Design review of a nanobody against a CDC48 N-terminal subdomain

The target is a CDC48 N-terminal subdomain domain-containing protein from the TACK group, possibly one domain of it: MFDPISFIVGLPIKESKEKRSITLDSYAMTLLGVKEGDVVYATKGERFGILYSPEIELRVIGALPQDKGKKIVRLTSDVEEFRPGDTILVYTKS

The starting nanobody, numbered sequentially along its chain like the target, is: QVQLQESGGGLVQAGGSLRLSCAKSGRIFKVLIMGWFRQAPGKEREFVAAIWWDLDDTNYADSVKGRFTILRDKGMNTAYLQMNSLEPEDTAVYYCAALLWDRSLRPFIAFWGQGTQVTVSS

Backbone model:
């Protein structure tokens, strides 16, 4: 099991055929032990009892070139649980 | 074994300042987030401030924005709450909390300190 990583949510992906997906660069994928197409989980952890929920499941896609090396992730527009500017924990369960 | 040790509470005049500290001991669990809650007599425990350990990103309750600042020192595994422009309504027991991670837990656990009293007199 790999360590959770914190990210800042950026603006949604402008155009995407993907659903319920999160961008990760290759470094983040290595740290989480995942590849494109794998599943990760995300939650907001700000308020120690409330922020464990909702935990949502997301599919990994590659980061935009401008985001590489940054602590920013982008979500497909169908992900409404988080907003740009939110800080989230991303992790695996396998 | 994880322990959270709070310090810095006390009695202060309205308009004054205090700095709370919360030191985490032990190396078994990874700190993800640290923060403070407070509980005044007859009221529910309420969120005050939190800091994301890796990102140095912060969040504050509306009632303390502009007056309180949360800070961290990763080398000392310590979070601080700088409280300025204190008001009588800030009187409460302040509890340090940490969101920790360990492979044997579902994936996160909240750990709480014993609390430290802050009293603001007029």

All structures and binding effects here are computed, and none is measured.

The first variant changes L to F at position 32 and G to D at position 35, both in the binder's CDR1. L32 rests against target P4 and L89, while G35 only grazes target F48. Probably, the pair leaves the binder holding the target far less tightly than the starting design, which remains the reference. No reliable pose emerges. A bulkier ring or a charge near nonpolar surface could each be responsible.

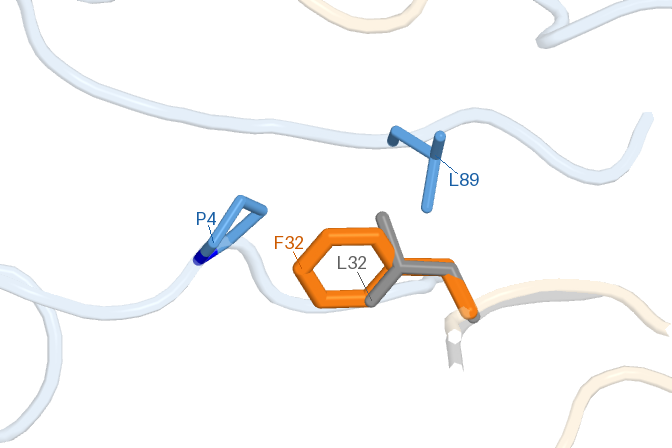
L to F at position 32 beside target P4 and L89, with the old side chain gray, the new one orange and target residues blue. The close-ups each come from a single predicted structure, whose polar contacts are dashed; only those that persist from model to model count as bonds in the text.

The next variant changes D to F at position 57 in CDR2, and P to D at 107 and I to Q at 109 in CDR3. D57 hydrogen-bonds to target T87, P107 skims target Y91, and I109 has no steady contact. The predicted grip loosens sharply, and the complex cannot be modelled with confidence. Phenylalanine cannot keep the bond to T87, though the CDR3 substitutions may also matter.

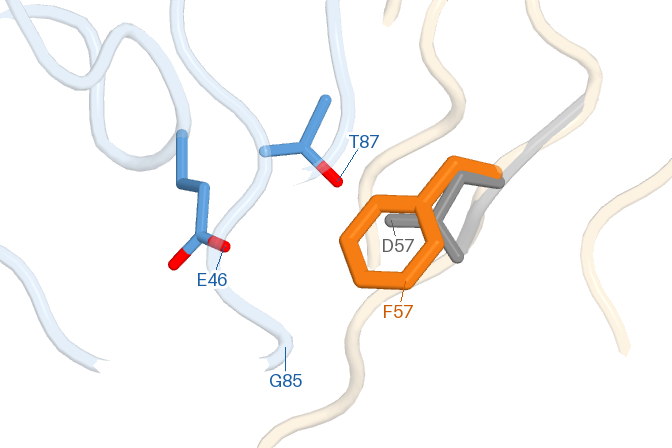
D to F at position 57, overlaid on the reference pose near target E46, G85 and T87.

Another variant changes L to F at position 55, N to Y at 59 and F to H at 108. In CDR2, L55 lies against target S6, F7 and K71, and N59 hydrogen-bonds to target E46. In CDR3, F108 covers target P4, L89 and Y91. Binding is expected to fall far below the reference. With no dependable pose and several contacts altered together, the cause is unresolved.

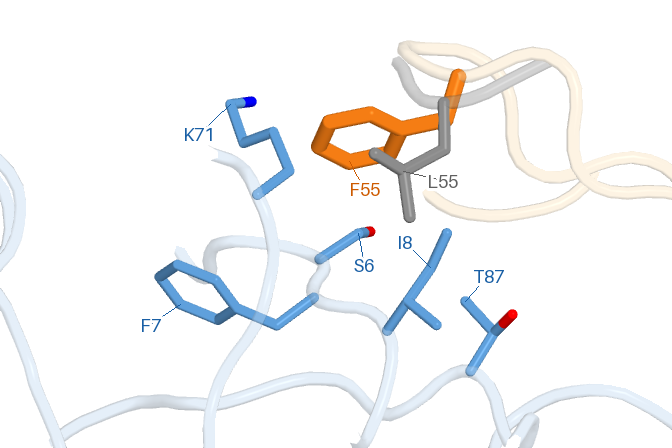
L to F at position 55, overlaid on the reference pose near target S6, F7, I8 and K71.

Within CDR2, the following variant changes W to Y at position 52 and L to I at 55. W52 sits on target S6, T87, I88 and L89, and L55 on target S6, F7 and K71. In this binder, the pair boosts predicted binding, and the variant becomes the reference. Y52 packs against target S6, E46, T87 and L89, and hydrogen-bonds to E46 and the T87 backbone. I55 meets target S6, I8 and K71. Binder D54 gains hydrogen bonds to the side chain and backbone of target S6, and binder I33 reaches target E46. Tyrosine plausibly suits this partly polar surface by combining a ring with a hydroxyl, but the two substitutions share the credit.

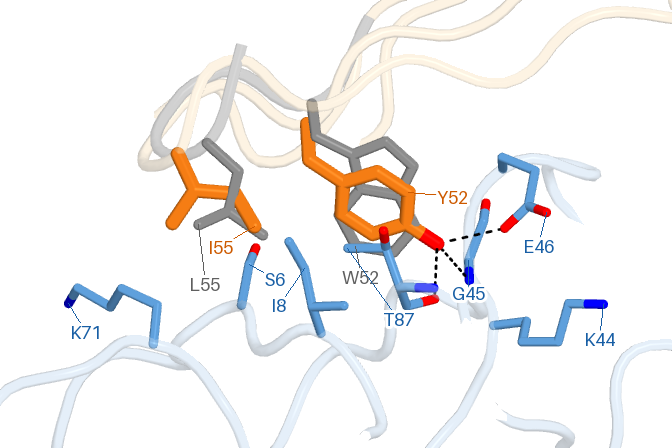
W to Y at position 52 and L to I at 55, with target S6, I8, E46, K71 and T87.

Next come G to I at position 35, Y to N at 52 and R to A at 106. G35 lightly brushes target F48, Y52 makes the packing and hydrogen bonds just described, and R106 in CDR3 touches target M1. Against the reference, this variant is predicted to be much weaker, and its placement is uncertain. Asparagine lacks tyrosine's ring and reach, and isoleucine may crowd position 35, but neither effect is isolated.

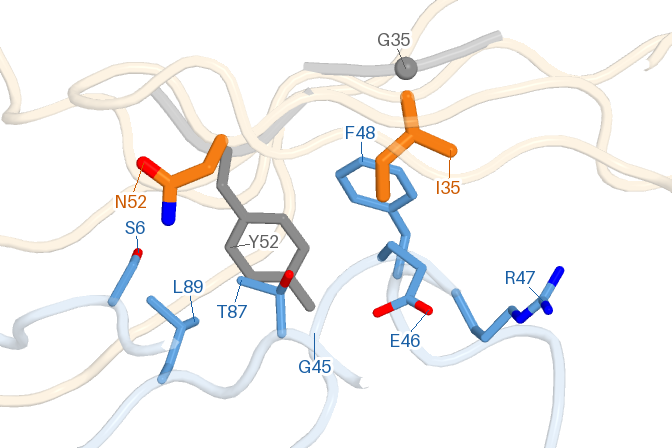
Y to N at position 52 and G to I at 35, overlaid on the reference pose near target S6, E46, F48, T87 and L89.

A further variant changes D to V at position 54 and I to E at 55. D54 hydrogen-bonds to target S6, and I55 packs against target S6, I8 and K71. The bottom line is poorer predicted binding. V54 makes no steady contact, while E55 takes over the bonds to S6 without touching I8 or K71. Binder D57 trades its bond to target T87 for a salt bridge with K71. Binder L32 loses target L89, and I33 loses target E46. The new polar contacts apparently do not make up for those given up.

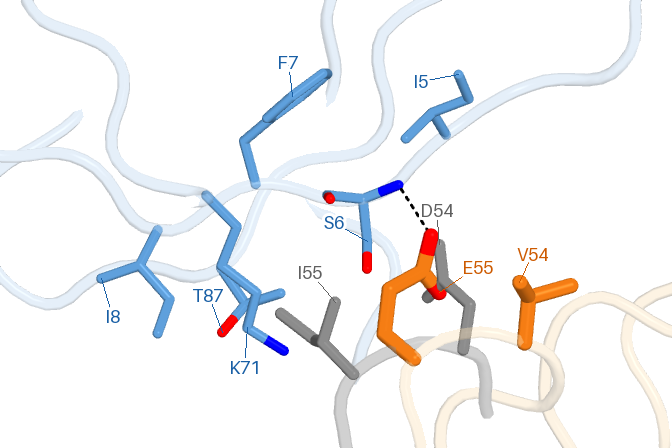
I to E at position 55 and D to V at 54, with target S6, I8, K71 and T87.

The next variant changes only F to V at position 108, where the ring covers target P4, L89 and Y91. This probably leaves the binder attached far less tightly, and no trustworthy pose is found. Valine is also hydrophobic, so the result suggests that this patch needs the size or flat face of the ring.

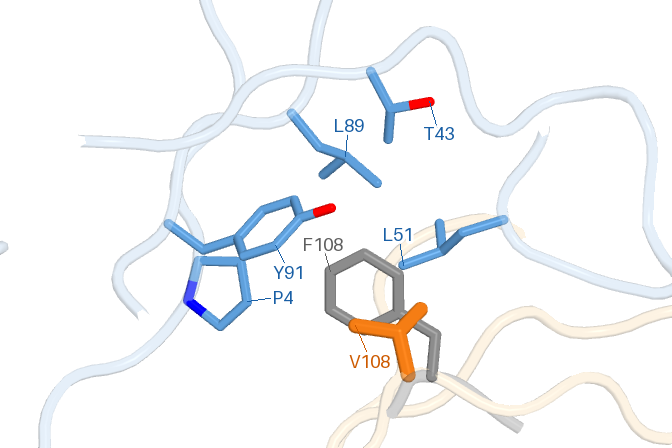
F to V at position 108, with target P4, T43, L89 and Y91.

Another single substitution is D to G at position 56, a CDR2 residue with no steady target contact. The modelled grip tightens, and this variant becomes the reference. G56 makes no steady contact either, so direct interactions do not explain the gain. Glycine may ease the turn of the loop, or removing a charge between binder D54 and D57 may reduce repulsion.

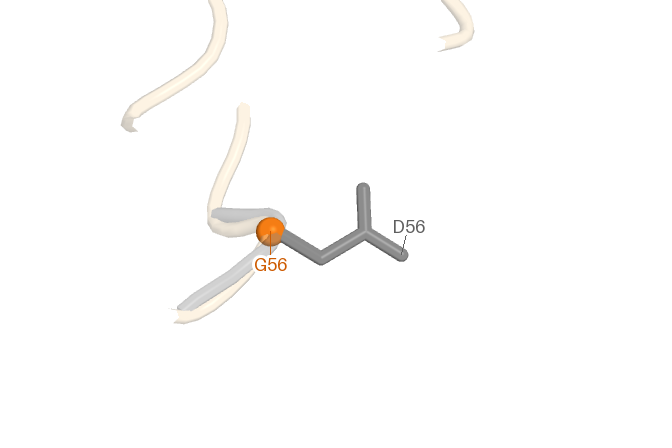
D to G at position 56, with no target residue near enough to be drawn.

The following variant changes K to Y at position 30, Y to N at 52 and W to Y at 101. K30 in CDR1 forms a salt bridge with target D3. Y52 keeps its contacts and in this reference also bonds to the backbone of target G45. W101 in CDR3 lies on target F2, D3 and P4. Binding is expected to decrease greatly, with no credible pose. Both variants carrying N52 fare badly, which fits a need for the ring, although each includes other substitutions.

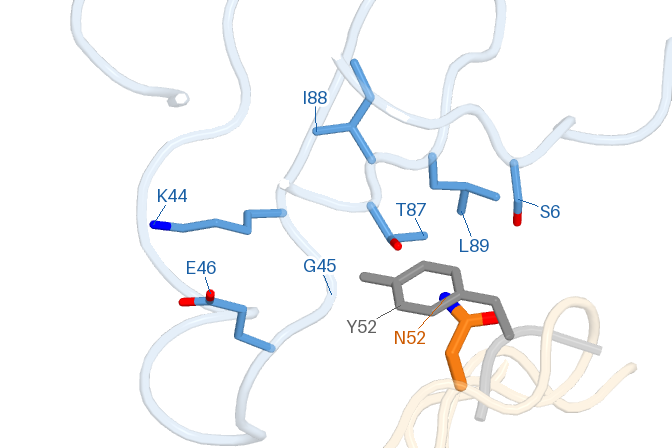
Y to N at position 52, with target S6, G45, E46, T87 and L89.

Back in CDR1, one variant changes only L to A at position 32, which touches target P4 and L89. In this binder, the substitution greatly reduces predicted binding. A32 keeps L89 but loses P4, the pose shifts, and binder Y52 loses its bonds to target E46 and the G45 backbone. The cost may come from this wider rearrangement more than from the missing P4 contact.

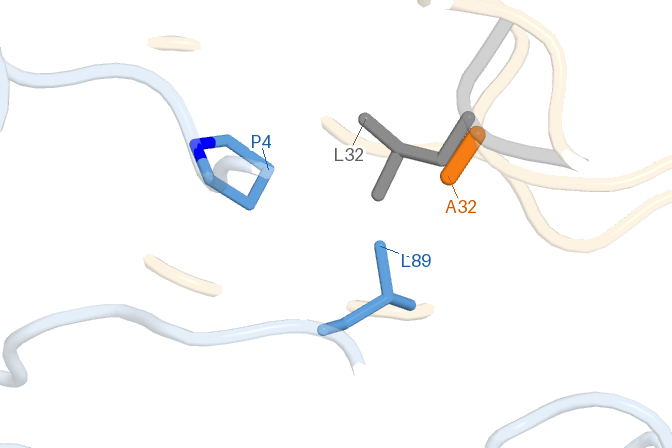
L to A at position 32, with target P4 and L89.

Next are D to P at position 57, R to L at 103 and R to S at 106. D57 touches target I8 and hydrogen-bonds to T87. R103 in CDR3 forms a salt bridge with target D3, and R106 has no steady contact in this reference. Compared with it, the variant is predicted to be far weaker and has no well-defined pose. Neither polar interaction can survive, and proline may also distort CDR2.

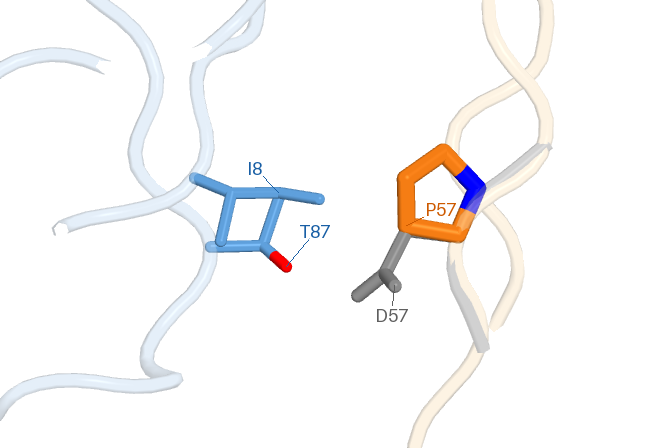
D to P at position 57, overlaid on the reference pose near target I8 and T87.

Another variant combines L to A at position 32 with D to L at 57. L32 contacts target P4 and L89, and D57 contacts target I8 and T87. The bottom line is much poorer computed binding, without a reliable pose. A32 alone is already costly in this reference, so little can be learned about L57.

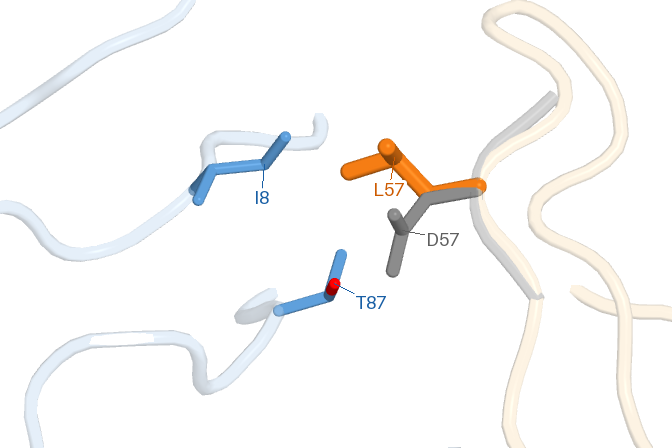
D to L at position 57, overlaid on the reference pose near target I8 and T87.

The next variant changes M to F at position 34, I to Q at 55 and F to V at 108. M34 in CDR1 just brushes target F48, I55 meets target S6, I8 and K71, and F108 here rests on target P4 and Y91. These probably leave the binder holding far less tightly, and the modelled pose is unreliable. V108 could be enough to explain this, given its earlier effect alone.

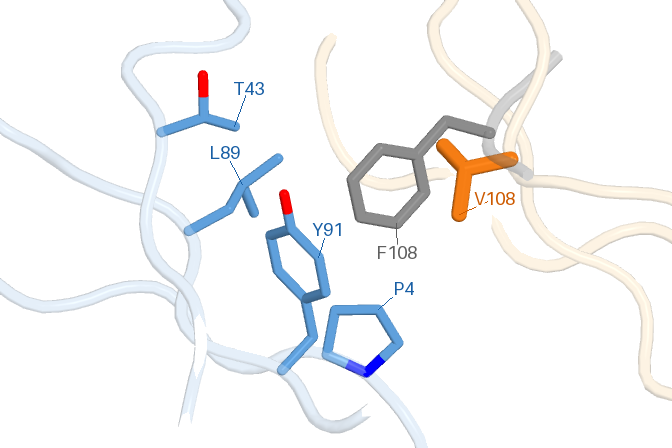
F to V at position 108, overlaid on the reference pose near target P4, T43, L89 and Y91.

A further variant changes I to G at position 28, K to A at 30 and P to R at 107. K30 forms a salt bridge with target D3, while I28 in CDR1 and P107 in CDR3 have no steady contact. The predicted grip tightens, making this the reference. None of the new residues touches the target steadily. Binder R103 now packs against target D3, and R106 hydrogen-bonds to the side chain and backbone of target T92, while Y52 loses its bond to the G45 backbone. Replacing proline may let CDR3 settle differently, but no substitution is isolated. The K30 salt bridge appears dispensable here.

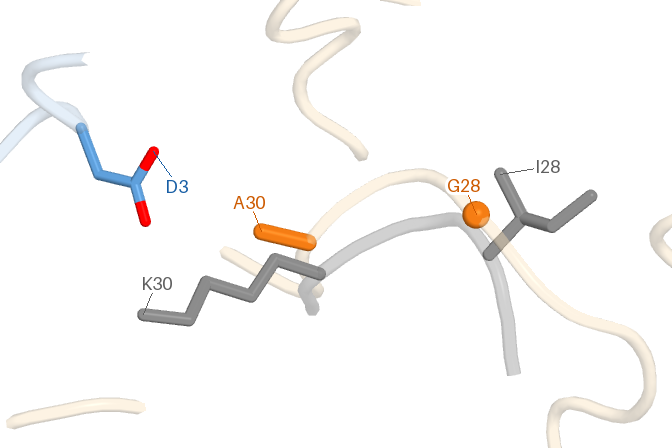
K to A at position 30 and I to G at 28, with target D3.

The following variant changes L to S at position 32, where leucine still touches target P4 and L89. Binding is expected to stay about level with the reference, which is retained. S32 keeps only L89. Binder R106 loses its bond to the target T92 backbone, and F108 loses contact with target T43. Serine and alanine both give up P4, so that contact does not explain their different outcomes. The intervening loop substitutions may make this position more tolerant.

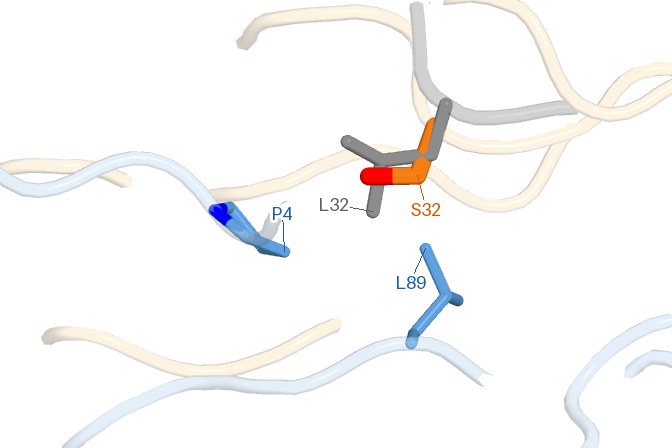
L to S at position 32, with target P4 and L89.

Another variant changes D to L at position 57 and L to T at 105. D57 packs against and hydrogen-bonds to target T87, while L105 in CDR3 has no steady contact. In this binder, the pair reduces predicted binding and is not kept. L57 touches target I8 instead of T87, T105 makes no steady contact, and binder I33 loses target E46. Losing the T87 bond is a plausible cause, consistent with every replacement of D57, though none is tested alone.

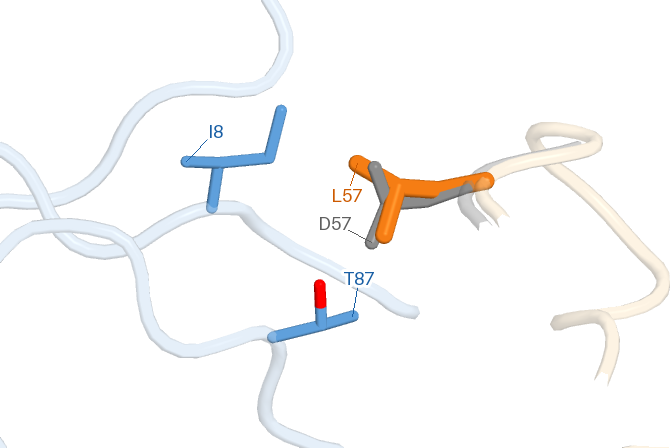
D to L at position 57, with target I8 and T87.

The best design overall carries I to G at position 28, K to A at 30, W to Y at 52, L to I at 55, D to G at 56 and P to R at 107. It has a confidently modelled interface and is predicted to bind far better than the start.

Its sequence is: QVQLQESGGGLVQAGGSLRLSCAKSGRGFAVLIMGWFRQAPGKEREFVAAIYWDIGDTNYADSVKGRFTILRDKGMNTAYLQMNSLEPEDTAVYYCAALLWDRSLRRFIAFWGQGTQVTVSS

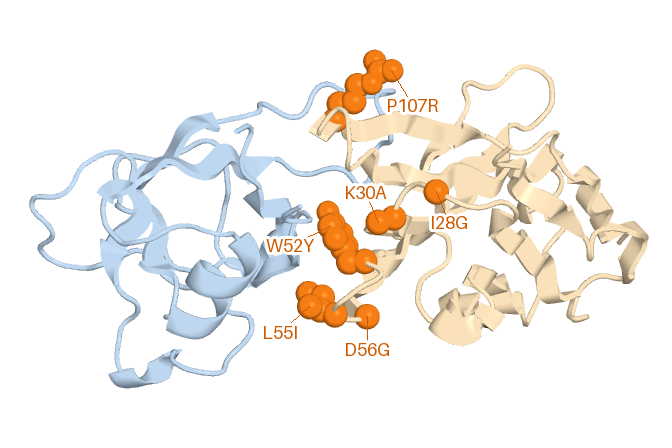
The whole final complex, with the target pale blue, the binder pale orange and side chains that differ from the start as orange spheres.

For this target, the predictions favor hydrophobic coverage of two patches, supported by specific polar contacts. Target P4, L89 and Y91 call for a large ring at binder position 108, with L32 and W101 alongside. Target F48 is covered by binder I33, A97, L99 and framework residues F37 and W112, although these positions are never varied.

In CDR2, the favored arrangement is tyrosine at 52 bonding to target E46 and the T87 backbone, aspartates at 54 and 57 bonding to target S6 and T87, isoleucine at 55 and glycine at 56. Binder N59 also bonds to target E46. In CDR3, R103 pairs with target D3 and R106 bonds to target T92. Positions outside direct contact deserve attention too, as G56 shows.

The clearest substitutions to avoid are valine at 108 and alanine at 32, though serine at 32 is tolerated in the final background. On weaker evidence from combined substitutions, the predictions also disfavor asparagine at 52, nonpolar residues at 54 or 57, polar residues at 55 and replacement of G35.